User: The target is the type III-A CRISPR-associated protein Csm2 from Sutterellaceae.

Target sequence: MANNTTSYASSALPKISLESDSSELYADTAEEAARCCRSTKCNKQAQLRRFYDELVMWHEKVFNKQTAEEQEKCFRELLPFIQMMRAKAAYAQSRDLIDQNFRDLFNNLIREVKSPKTLHAAKLFFEAFLGFEKYFESLNKRN

Starting antibody Fv, numbered sequentially along each chain: VH: EVQLVESGGGLIQPGGSLRLSCAASGLKLEGRGMHWVRQAPGKGLEWVSVLAMNGTPYYADSVKGRFTISRNNSKNTLYLQMNSLRAEDTAIYYCARHRLLSLRSWGQGTLVTVSS VL: DIQMTQSPSSVSASVGDRVTITCRASQGIGKYLAWYQQKPGKAPQLLIYAADDLQSGVPPRFSGSGSGTDFTLTITSLQPEDFASYYCQQTYELPPATFGGGTKVEIK

Backbone model:
């Protein structure tokens, strides 16, 4: 019996392209990603927000620099640590805090972070994703 | 303004084939979940197929193996290829766009009549 | 598959009447339910999504309620333009996107 609240056979995660920075990324794509990551057991808002908060921290370190050249240099220095967030997702999954759908979504998102521009797009995407995830969570709640 | 216009319906004998088209304007179909829904004369709505956002097709059991959903992105057009048609496939066929847990934009429909 | 049972299949009512249409899901679907109106010869149109959220432009005499398995569409003061068929749809599990059997509202 299926115990997750997924649609389109749970493996239907949308493709993420951060370079386009299109409005559909922060609306249609974020909505579909959140729908695929619905769960009554894991993927709780507090857990997902911890990943978002770390992404914001890296974003702030880069964008606190004054020039585009400084931001690029800072980004290159921090990229290994940004990529280490993927290991934190593996650990969270091993503790049943997130499911395979969220882990795959997050890994795909972080792999697409290749510049300060795509770091910024990743932050905005994750923010939109959390908004839709919270909306769907409210639709699942028992009173 | 979003508009969806179905075409390609008509009269066909059992066992025949038709290809339905859904041309979109005001909306780029690439990357969006698009559905076919049908309604037999005097009957209710029946879901037929979806082309998911990631391009994966899904079908109702009643049409699986006989119908194929697809999209041509350059023409901004959704298709439903219907093979091995049966009398019970007689219906008005609508295309519709999925968003926020609902079918929000609908075409006007195209009639398919399967009769000997 | 999630089956949707809609009742009544038809209702005759006068202008100004309150009309209640019910929809029951074969399993819990939270608030993942949409309502559609279909006027004769026309395509369906969205009325309500997420069980109780009115689509933009829908008159406030329409309301939805329910969660889990039992859902209700209410028209509090029936108008002549409300002569139509009404369908619920579960939006919890795709595929399939199952519809209720429909309710025809006839204005007497």
């Amino acid at each position: 019996m299926a115990n997750n609240t997924t649609s389109y056979a749970s493996s239907a995660l949308p493709k993420i392209s951060l370079e386009s920075d299109s409005s559909e990324l922060y609306a249609d794509t974020a909505e579909e990603a959140a729908r695929c990551c619905r769960s009554t057991k894991c993927n709780k808002q507090a857990q997902l927000r911890r990943f978002y908060d770390e992404l914001v921290m890296w974003h702030e370190k880069v964008f606190n620099k004054q020039t585009a050249e400084e931001q690029e240099k800072c980004f290159r220095e921090l990229l290994p640590f940004i990529q280490m967030m993927r290991a934190k997702a593996a650990y969270a999954q091993s503790r049943d805090l997130i499911d395979q759908n969220f882990r795959d979504l997050f890994n795909n998102l972080i792999r697409e972070v290749k510049s300060p521009k795509t770091l910024h797009a990743a932050k905005l995407f994750f923010e939109a994703f959390l908004g839709f995830e919270k909306y769907f969570e409210s639709l699942n709640k028992r009173n | 303004e979003v508009q969806l216009v179905e075409s390609g319906g008509g009269l066909i004998q059992p066992g025949g084939s038709l290809r339905l088209s859904c041309a979109a304007s005001g909306l780029k179909l690439e990357g969006r979940g698009m559905h076919w829904v049908r309604q037999a004369p005097g009957k209710g709505l029946e879901w037929v197929s979806v082309l998911a956002m990631n391009g994966t097709p899904y079908y109702a059991d009643s049409v699986k193996g006989r119908f194929t959903i697809s999209r041509n992105n350059s023409k901004n057009t959704l298709y439903l290829q219907m093979n091995s048609l049966r009398a019970e496939d007689t219906a008005i066929y609508y295309c519709a766009r999925h968003r926020l847990l609902s079918l929000r934009s609908w075409g006007q429909g195209t009639l398919v009549t399967v009769s000997s | 598959d999630i089956q949707m049972t809609q009742s009544p299949s038809s209702v005759s009512a006068s202008v100004g009447d309150r009309v209640t249409i019910t929809c029951r899901a074969s399993q819990g679907i939270g608030k993942y339910l949409a309502w559609y109106q279909q006027k004769p010869g026309k395509a369906p149109q969205l009325l309500i999504y997420a069980a109780d959220d009115l689509q933009s432009g829908v008159p406030p005499r329409f309301s939805g309620s329910g969660s889990g398995t039992d859902f209700t569409l209410t028209i509090t003061s029936l108008q002549p333009e409300d002569f139509a068929s009404y369908y619920c749809q579960q939006t919890y599990e795709l595929p399939p996107a199952t519809f209720g059997g429909g309710t025809k509202v006839e204005i007497k």

Model: Every structure and effect on binding described here is computed rather than measured.

User: Before I order VH Arg99Gln with VL Tyr32Phe, does the pair hurt predicted binding?

Model: No, it is essentially neutral, so neither mutation is kept. In CDR-H3, Gln99 gives up arginine's salt bridges to target Asp28 and Glu31. In CDR-L1, Phe32 loses tyrosine's hydrogen bonds to target Arg38 and Asn140 but adds packing against Phe136. A loss and a gain may be cancelling.

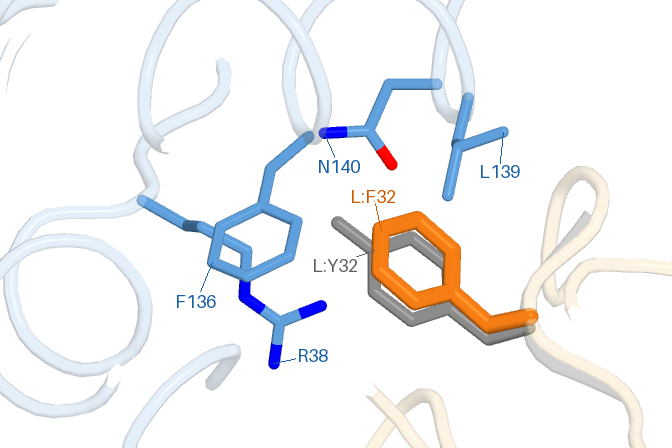
VL Tyr32Phe, old side chain gray and new orange, with target Arg38, Phe136, Leu139 and Asn140 in blue. Each close-up shows one of several predicted models, with close polar atoms joined by dashes; the text goes by what most predictions agree on, which may be fewer bonds.

User: What's the binding outcome of VH Asn54Leu with VL Gly30Ile?

Model: A large predicted reduction. Originally, Asn54 in CDR-H2 rests against target Ala12, and Gly30 in CDR-L1 grazes target Leu139. The variant cannot be placed reliably on the target, so contacts cannot show which hydrophobic replacement is responsible.

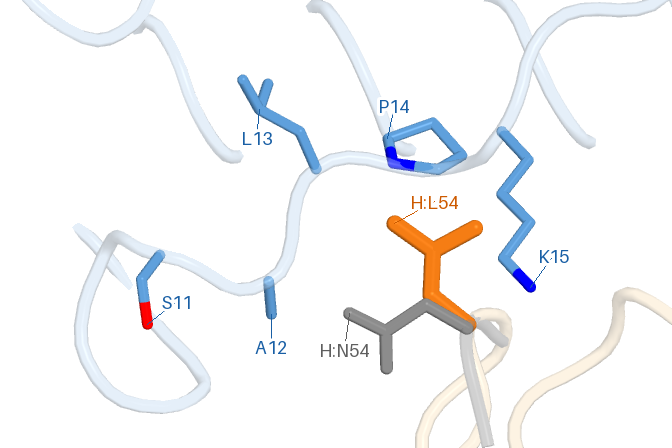
VH Asn54Leu overlaid on the earlier pose, near target Ser11 to Lys15.

User: Will the target be bound less tightly after VH Asn54Ile alone?

Model: Yes, less tightly, the prediction says. Isoleucine keeps the contact with target Ala12 and adds Leu13 and Pro14, so lost packing is no explanation. Perhaps a small polar amide suits this stretch of target backbone better than a branched hydrocarbon.

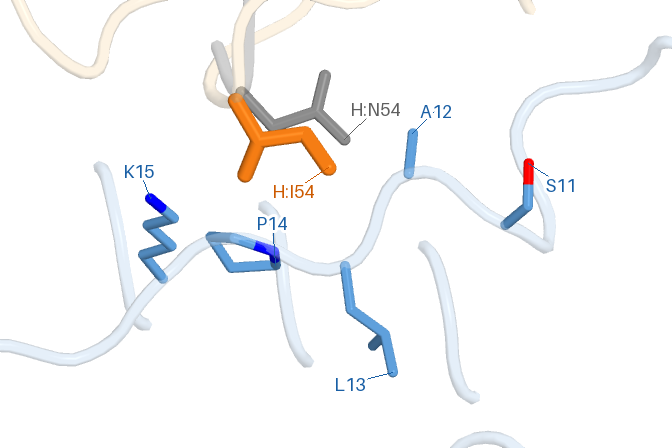
VH Asn54Ile beside target Ala12, Leu13 and Pro14.

User: Should VH Arg97Tyr with VH Leu101Tyr be considered a gain-of-binding variant?

Model: No, it is predicted to lose binding heavily, and no dependable pose emerges. These CDR-H3 mutations replace the arginine paired with target Asp28 and the leucine lying against target Phe136. Lost charge, added bulk or both could be the cause.

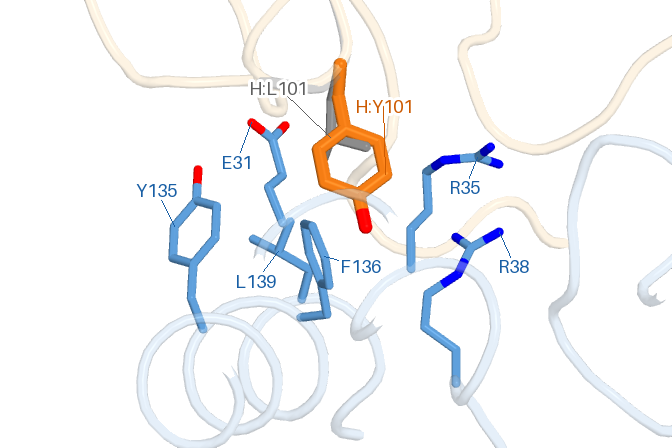
VH Leu101Tyr overlaid on the earlier pose, near target Arg35, Arg38 and Phe136.

User: Is VH Tyr58Ser with VL Leu94Gly tolerated without loss of affinity?

Model: Yes, predicted affinity is about unchanged, and the starting design remains the running best. Tyr58 in CDR-H2 and Leu94 in CDR-L3 both hydrogen-bond to the backbone of target Tyr8, and the leucine also packs against that residue. Ser58 has no lasting contact and Gly94 only brushes Tyr8, suggesting that this grip contributes little.

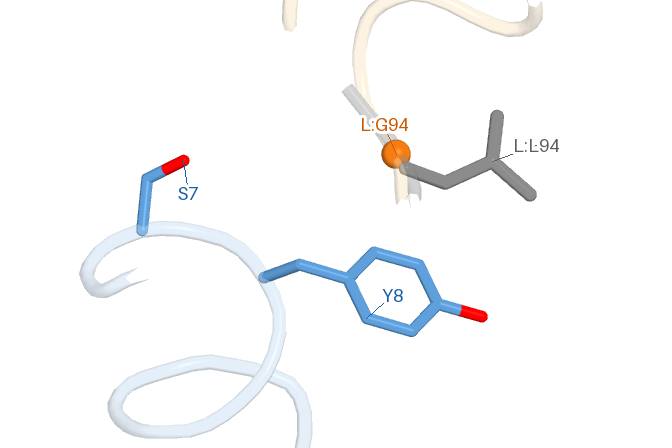
VL Leu94Gly beside target Ser7 and Tyr8.

User: How does VH Asn54Lys with VH Arg99Lys compare with the running best?

Model: It falls short in predicted affinity. Lys54 contacts target Ser11 instead of Ala12. Lys99 keeps the positive charge but hardly reaches target Asp28 and Glu31, perhaps because it lacks arginine's length and broad guanidinium group. Either mutation could account for the drop.

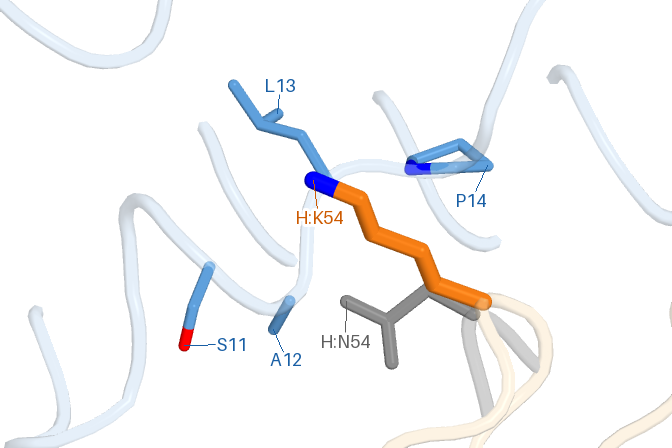
VH Asn54Lys near target Ser11 to Pro14.

User: Before I order VL Tyr92Glu, does it hurt predicted binding?

Model: No, it is essentially neutral and is not kept. This CDR-L3 position retains its backbone hydrogen bond to target Arg38, loses the one to Ser7, and gains a salt bridge with Arg38. The new ion pair may only just repay the lost bond and the cost of shedding water.

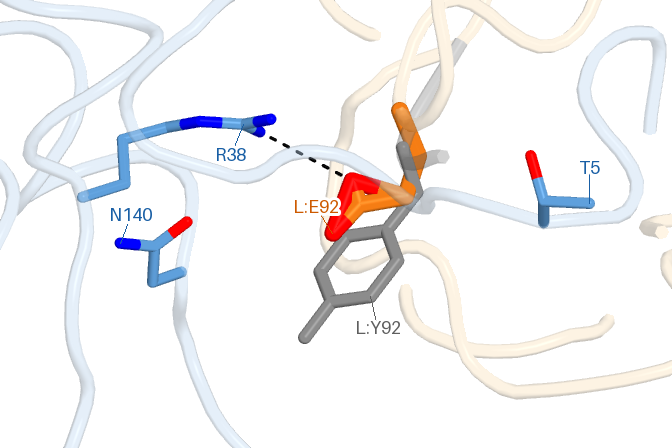
VL Tyr92Glu with target Thr5, Arg38 and Asn140.

User: What's the binding outcome of VH Tyr58Ala with VL Leu94Gly?

Model: No meaningful predicted shift, so the running best stands. Ala58 makes no stable target contact, while the Gly94 backbone hydrogen-bonds to target Ser7 in place of Tyr8. Again, both large side chains appear dispensable.

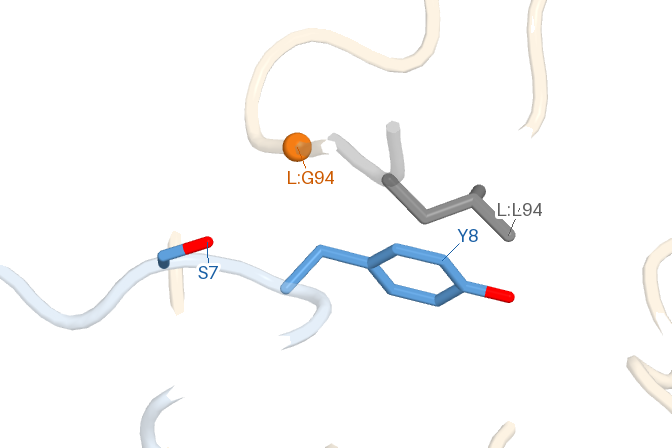
VL Leu94Gly next to target Ser7 and Tyr8.

User: Will the target be bound less tightly after VL Tyr32Phe alone?

Model: No, more tightly by prediction, and this becomes the running best. Removing the hydroxyl sacrifices hydrogen bonds to target Arg38 and Asn140, but the ring stays against Arg38 and Leu139 and now meets Phe136. This largely hydrophobic patch seems to prefer a nonpolar ring. It also suggests that VH Arg99Gln masked the benefit earlier.

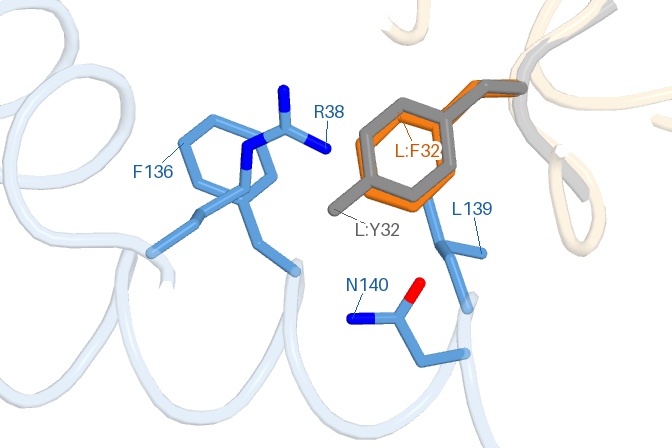
VL Tyr32Phe among target Arg38, Phe136, Leu139 and Asn140.

User: Should VH Arg32Lys be considered a gain-of-binding variant?

Model: No, predicted binding is neutral, so it is set aside. In CDR-H1, arginine forms salt bridges with target Glu24 and Asp28. Lysine keeps the first and merely packs against Asp28, while VH Met53 picks up target Thr29. Either cation seems adequate for this acidic patch.

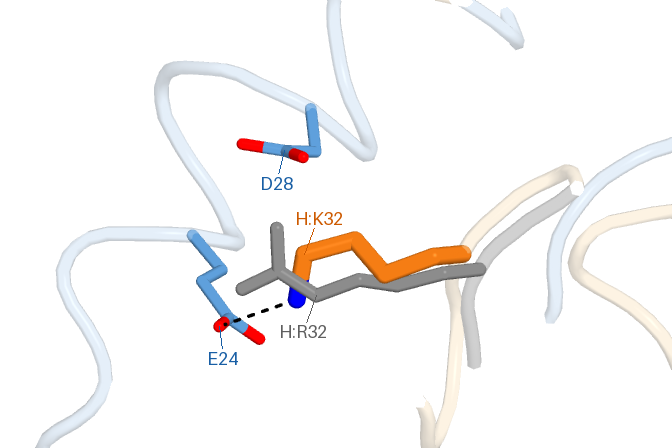
VH Arg32Lys with target Glu24 and Asp28.

User: Is VH Arg32Lys with VH Ala52Arg tolerated without loss of affinity?

Model: Yes, and predicted affinity even improves, so both enter the running best. Lys32 behaves as it does alone. Ala52 in CDR-H2 has no persistent contact in the previous best, whereas Arg52 reaches a salt bridge with target Glu32, despite the like charge of target Arg35 nearby. VH His98 also gains packing against Arg35. Since Arg32Lys alone is neutral, Arg52 probably supplies the gain.

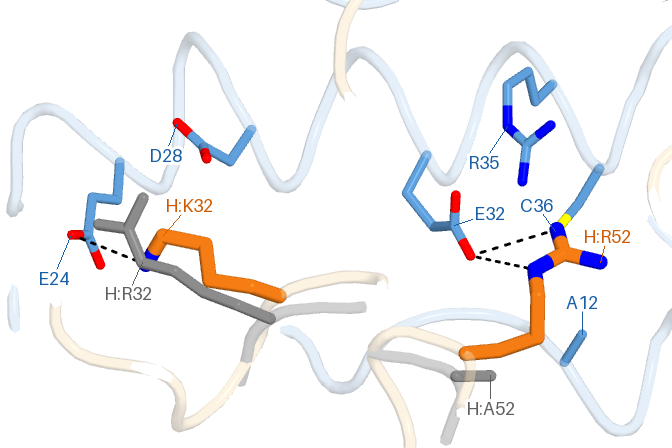
VH Arg32Lys and Ala52Arg with target Glu24, Asp28, Glu32 and Arg35.

User: How does VH Leu101Tyr with VL Tyr49Gln compare with the running best?

Model: Its predicted affinity falls short. Tyr101 keeps leucine's contacts with target Arg35 and Phe136 and adds Arg38, but the pose moves and VL Phe32 loses Phe136. VL framework position 49 only skims target Tyr135 with either side chain. The larger ring at VH 101 may crowd the patch, though neither variant containing it tests it alone.

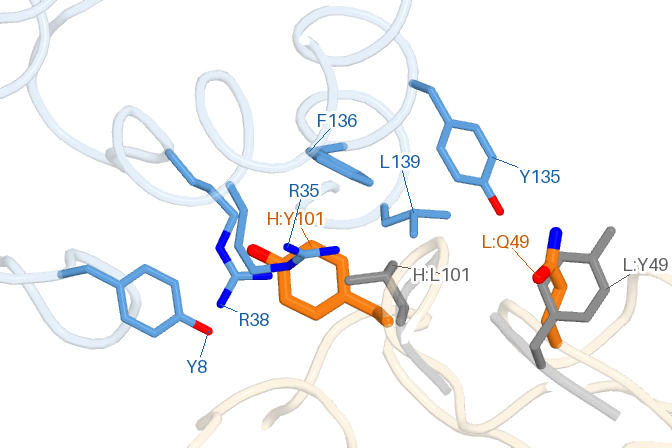
VH Leu101Tyr and VL Tyr49Gln with target Arg35, Arg38, Tyr135 and Phe136.

User: Before I order VL Ala50Val with VL Asp53Leu, does the pair hurt predicted binding?

Model: Yes, it suffers badly. In CDR-L2, Ala50 sits against target Leu139 and Asp53 lightly touches target Tyr135, but neither replacement holds a contact. The antibody shifts, and VH loses contacts with target Leu13, Pro14 and Asp28 while gaining others at Ala27 and Glu31. There may be too little room for these branched side chains in the original pose.

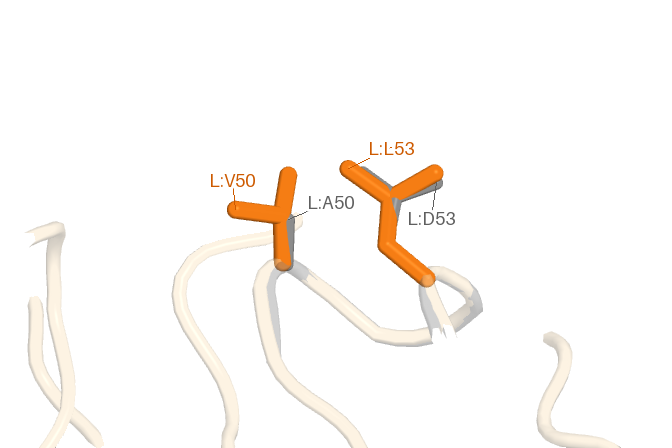
VL Ala50Val and Asp53Leu, with the old binder overlaid on the new pose and no target residue close enough to draw.

User: What's the binding outcome of VH Met53Arg with VH Thr56Gln?

Model: A large predicted reduction. In CDR-H2, Met53 nestles among target Pro14, Asp28, Thr29 and Glu32. Arg53 forms salt bridges with both acids but loses Pro14 and Thr29. Gln56 still hydrogen-bonds to target Ser11, though no longer to its backbone as threonine does. The salt bridges may not compensate for methionine's fit, but the two mutations cannot be separated.

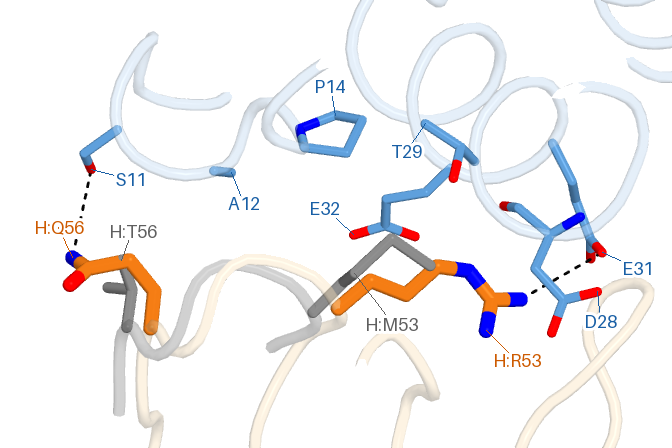
VH Met53Arg and Thr56Gln with target Ser11, Pro14, Asp28, Thr29 and Glu32.

User: Will the target be bound less tightly after VH Gly31Asn with VH His98Glu?

Model: No, it is predicted to be bound more tightly, and both mutations are kept. In CDR-H1, Asn31 packs against target Glu24 and Asp28, where glycine makes no steady contact. In CDR-H3, Glu98 gives up histidine's packing on target Arg35 and lies near the like-charged target Glu32, which does not explain a gain. Meanwhile, VH Lys32 gains a salt bridge to target Asp28 as VH Arg97 loses its own, VH Arg52 packs against target Arg35, and VH Leu100 reaches target Tyr135. The benefit may come from this wider settling, and neither mutation can be credited alone.

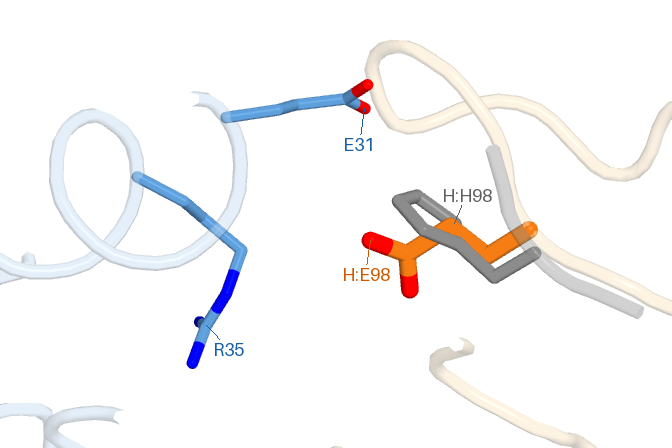
VH His98Glu with target Glu31 and Arg35.

User: Which design is best overall, and what does this target want?

Model: The best carries VH Gly31Asn, Arg32Lys, Ala52Arg and His98Glu, plus VL Tyr32Phe. It is predicted to bind far better than the start, with a confidently modelled interface.

Its sequences: VH: EVQLVESGGGLIQPGGSLRLSCAASGLKLENKGMHWVRQAPGKGLEWVSVLRMNGTPYYADSVKGRFTISRNNSKNTLYLQMNSLRAEDTAIYYCARERLLSLRSWGQGTLVTVSS VL: DIQMTQSPSSVSASVGDRVTITCRASQGIGKFLAWYQQKPGKAPQLLIYAADDLQSGVPPRFSGSGSGTDFTLTITSLQPEDFASYYCQQTYELPPATFGGGTKVEIK

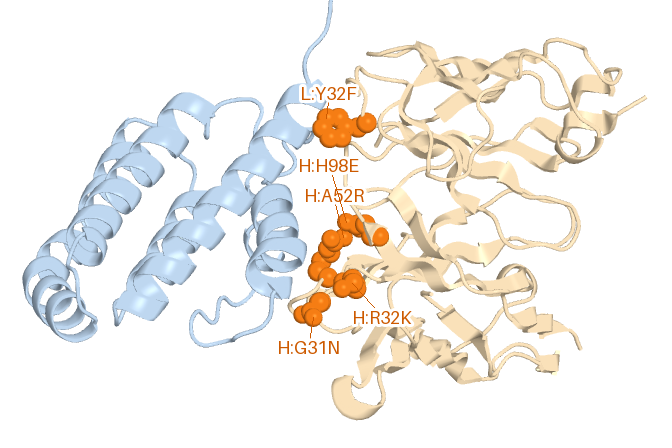
The whole final complex, target pale blue and binder pale orange, with side chains that differ from the start as orange spheres.

The predictions favor well-placed positive charges along the target's acidic helical face: lysine or arginine at VH 32 for Glu24 and Asp28, arginine at VH 52 for Glu32, and probably arginine at VH 99 for Glu31. VH Asn31 and Glu98 are supported only as a pair.

Against target Phe132, Tyr135, Phe136 and Leu139, they favor nonpolar side chains: leucines at VH 100 and 101, phenylalanine at VL 32 and a small alanine at VL 50. Around target Ser11 to Leu13, they favor VH Asn54 and Thr56, which hydrogen-bond to the backbone in the final model, with Met53 packing nearby. VH 58, VL 92 and VL 94 appear more permissive.

They argue against isoleucine at VH 54 and, less certainly because the mutations come in pairs, against other bulky residues there, tyrosine at VH 97 or 101, arginine at VH 53 and branched hydrophobic replacements in CDR-L2. An extra contact or salt bridge does not by itself mean better predicted binding.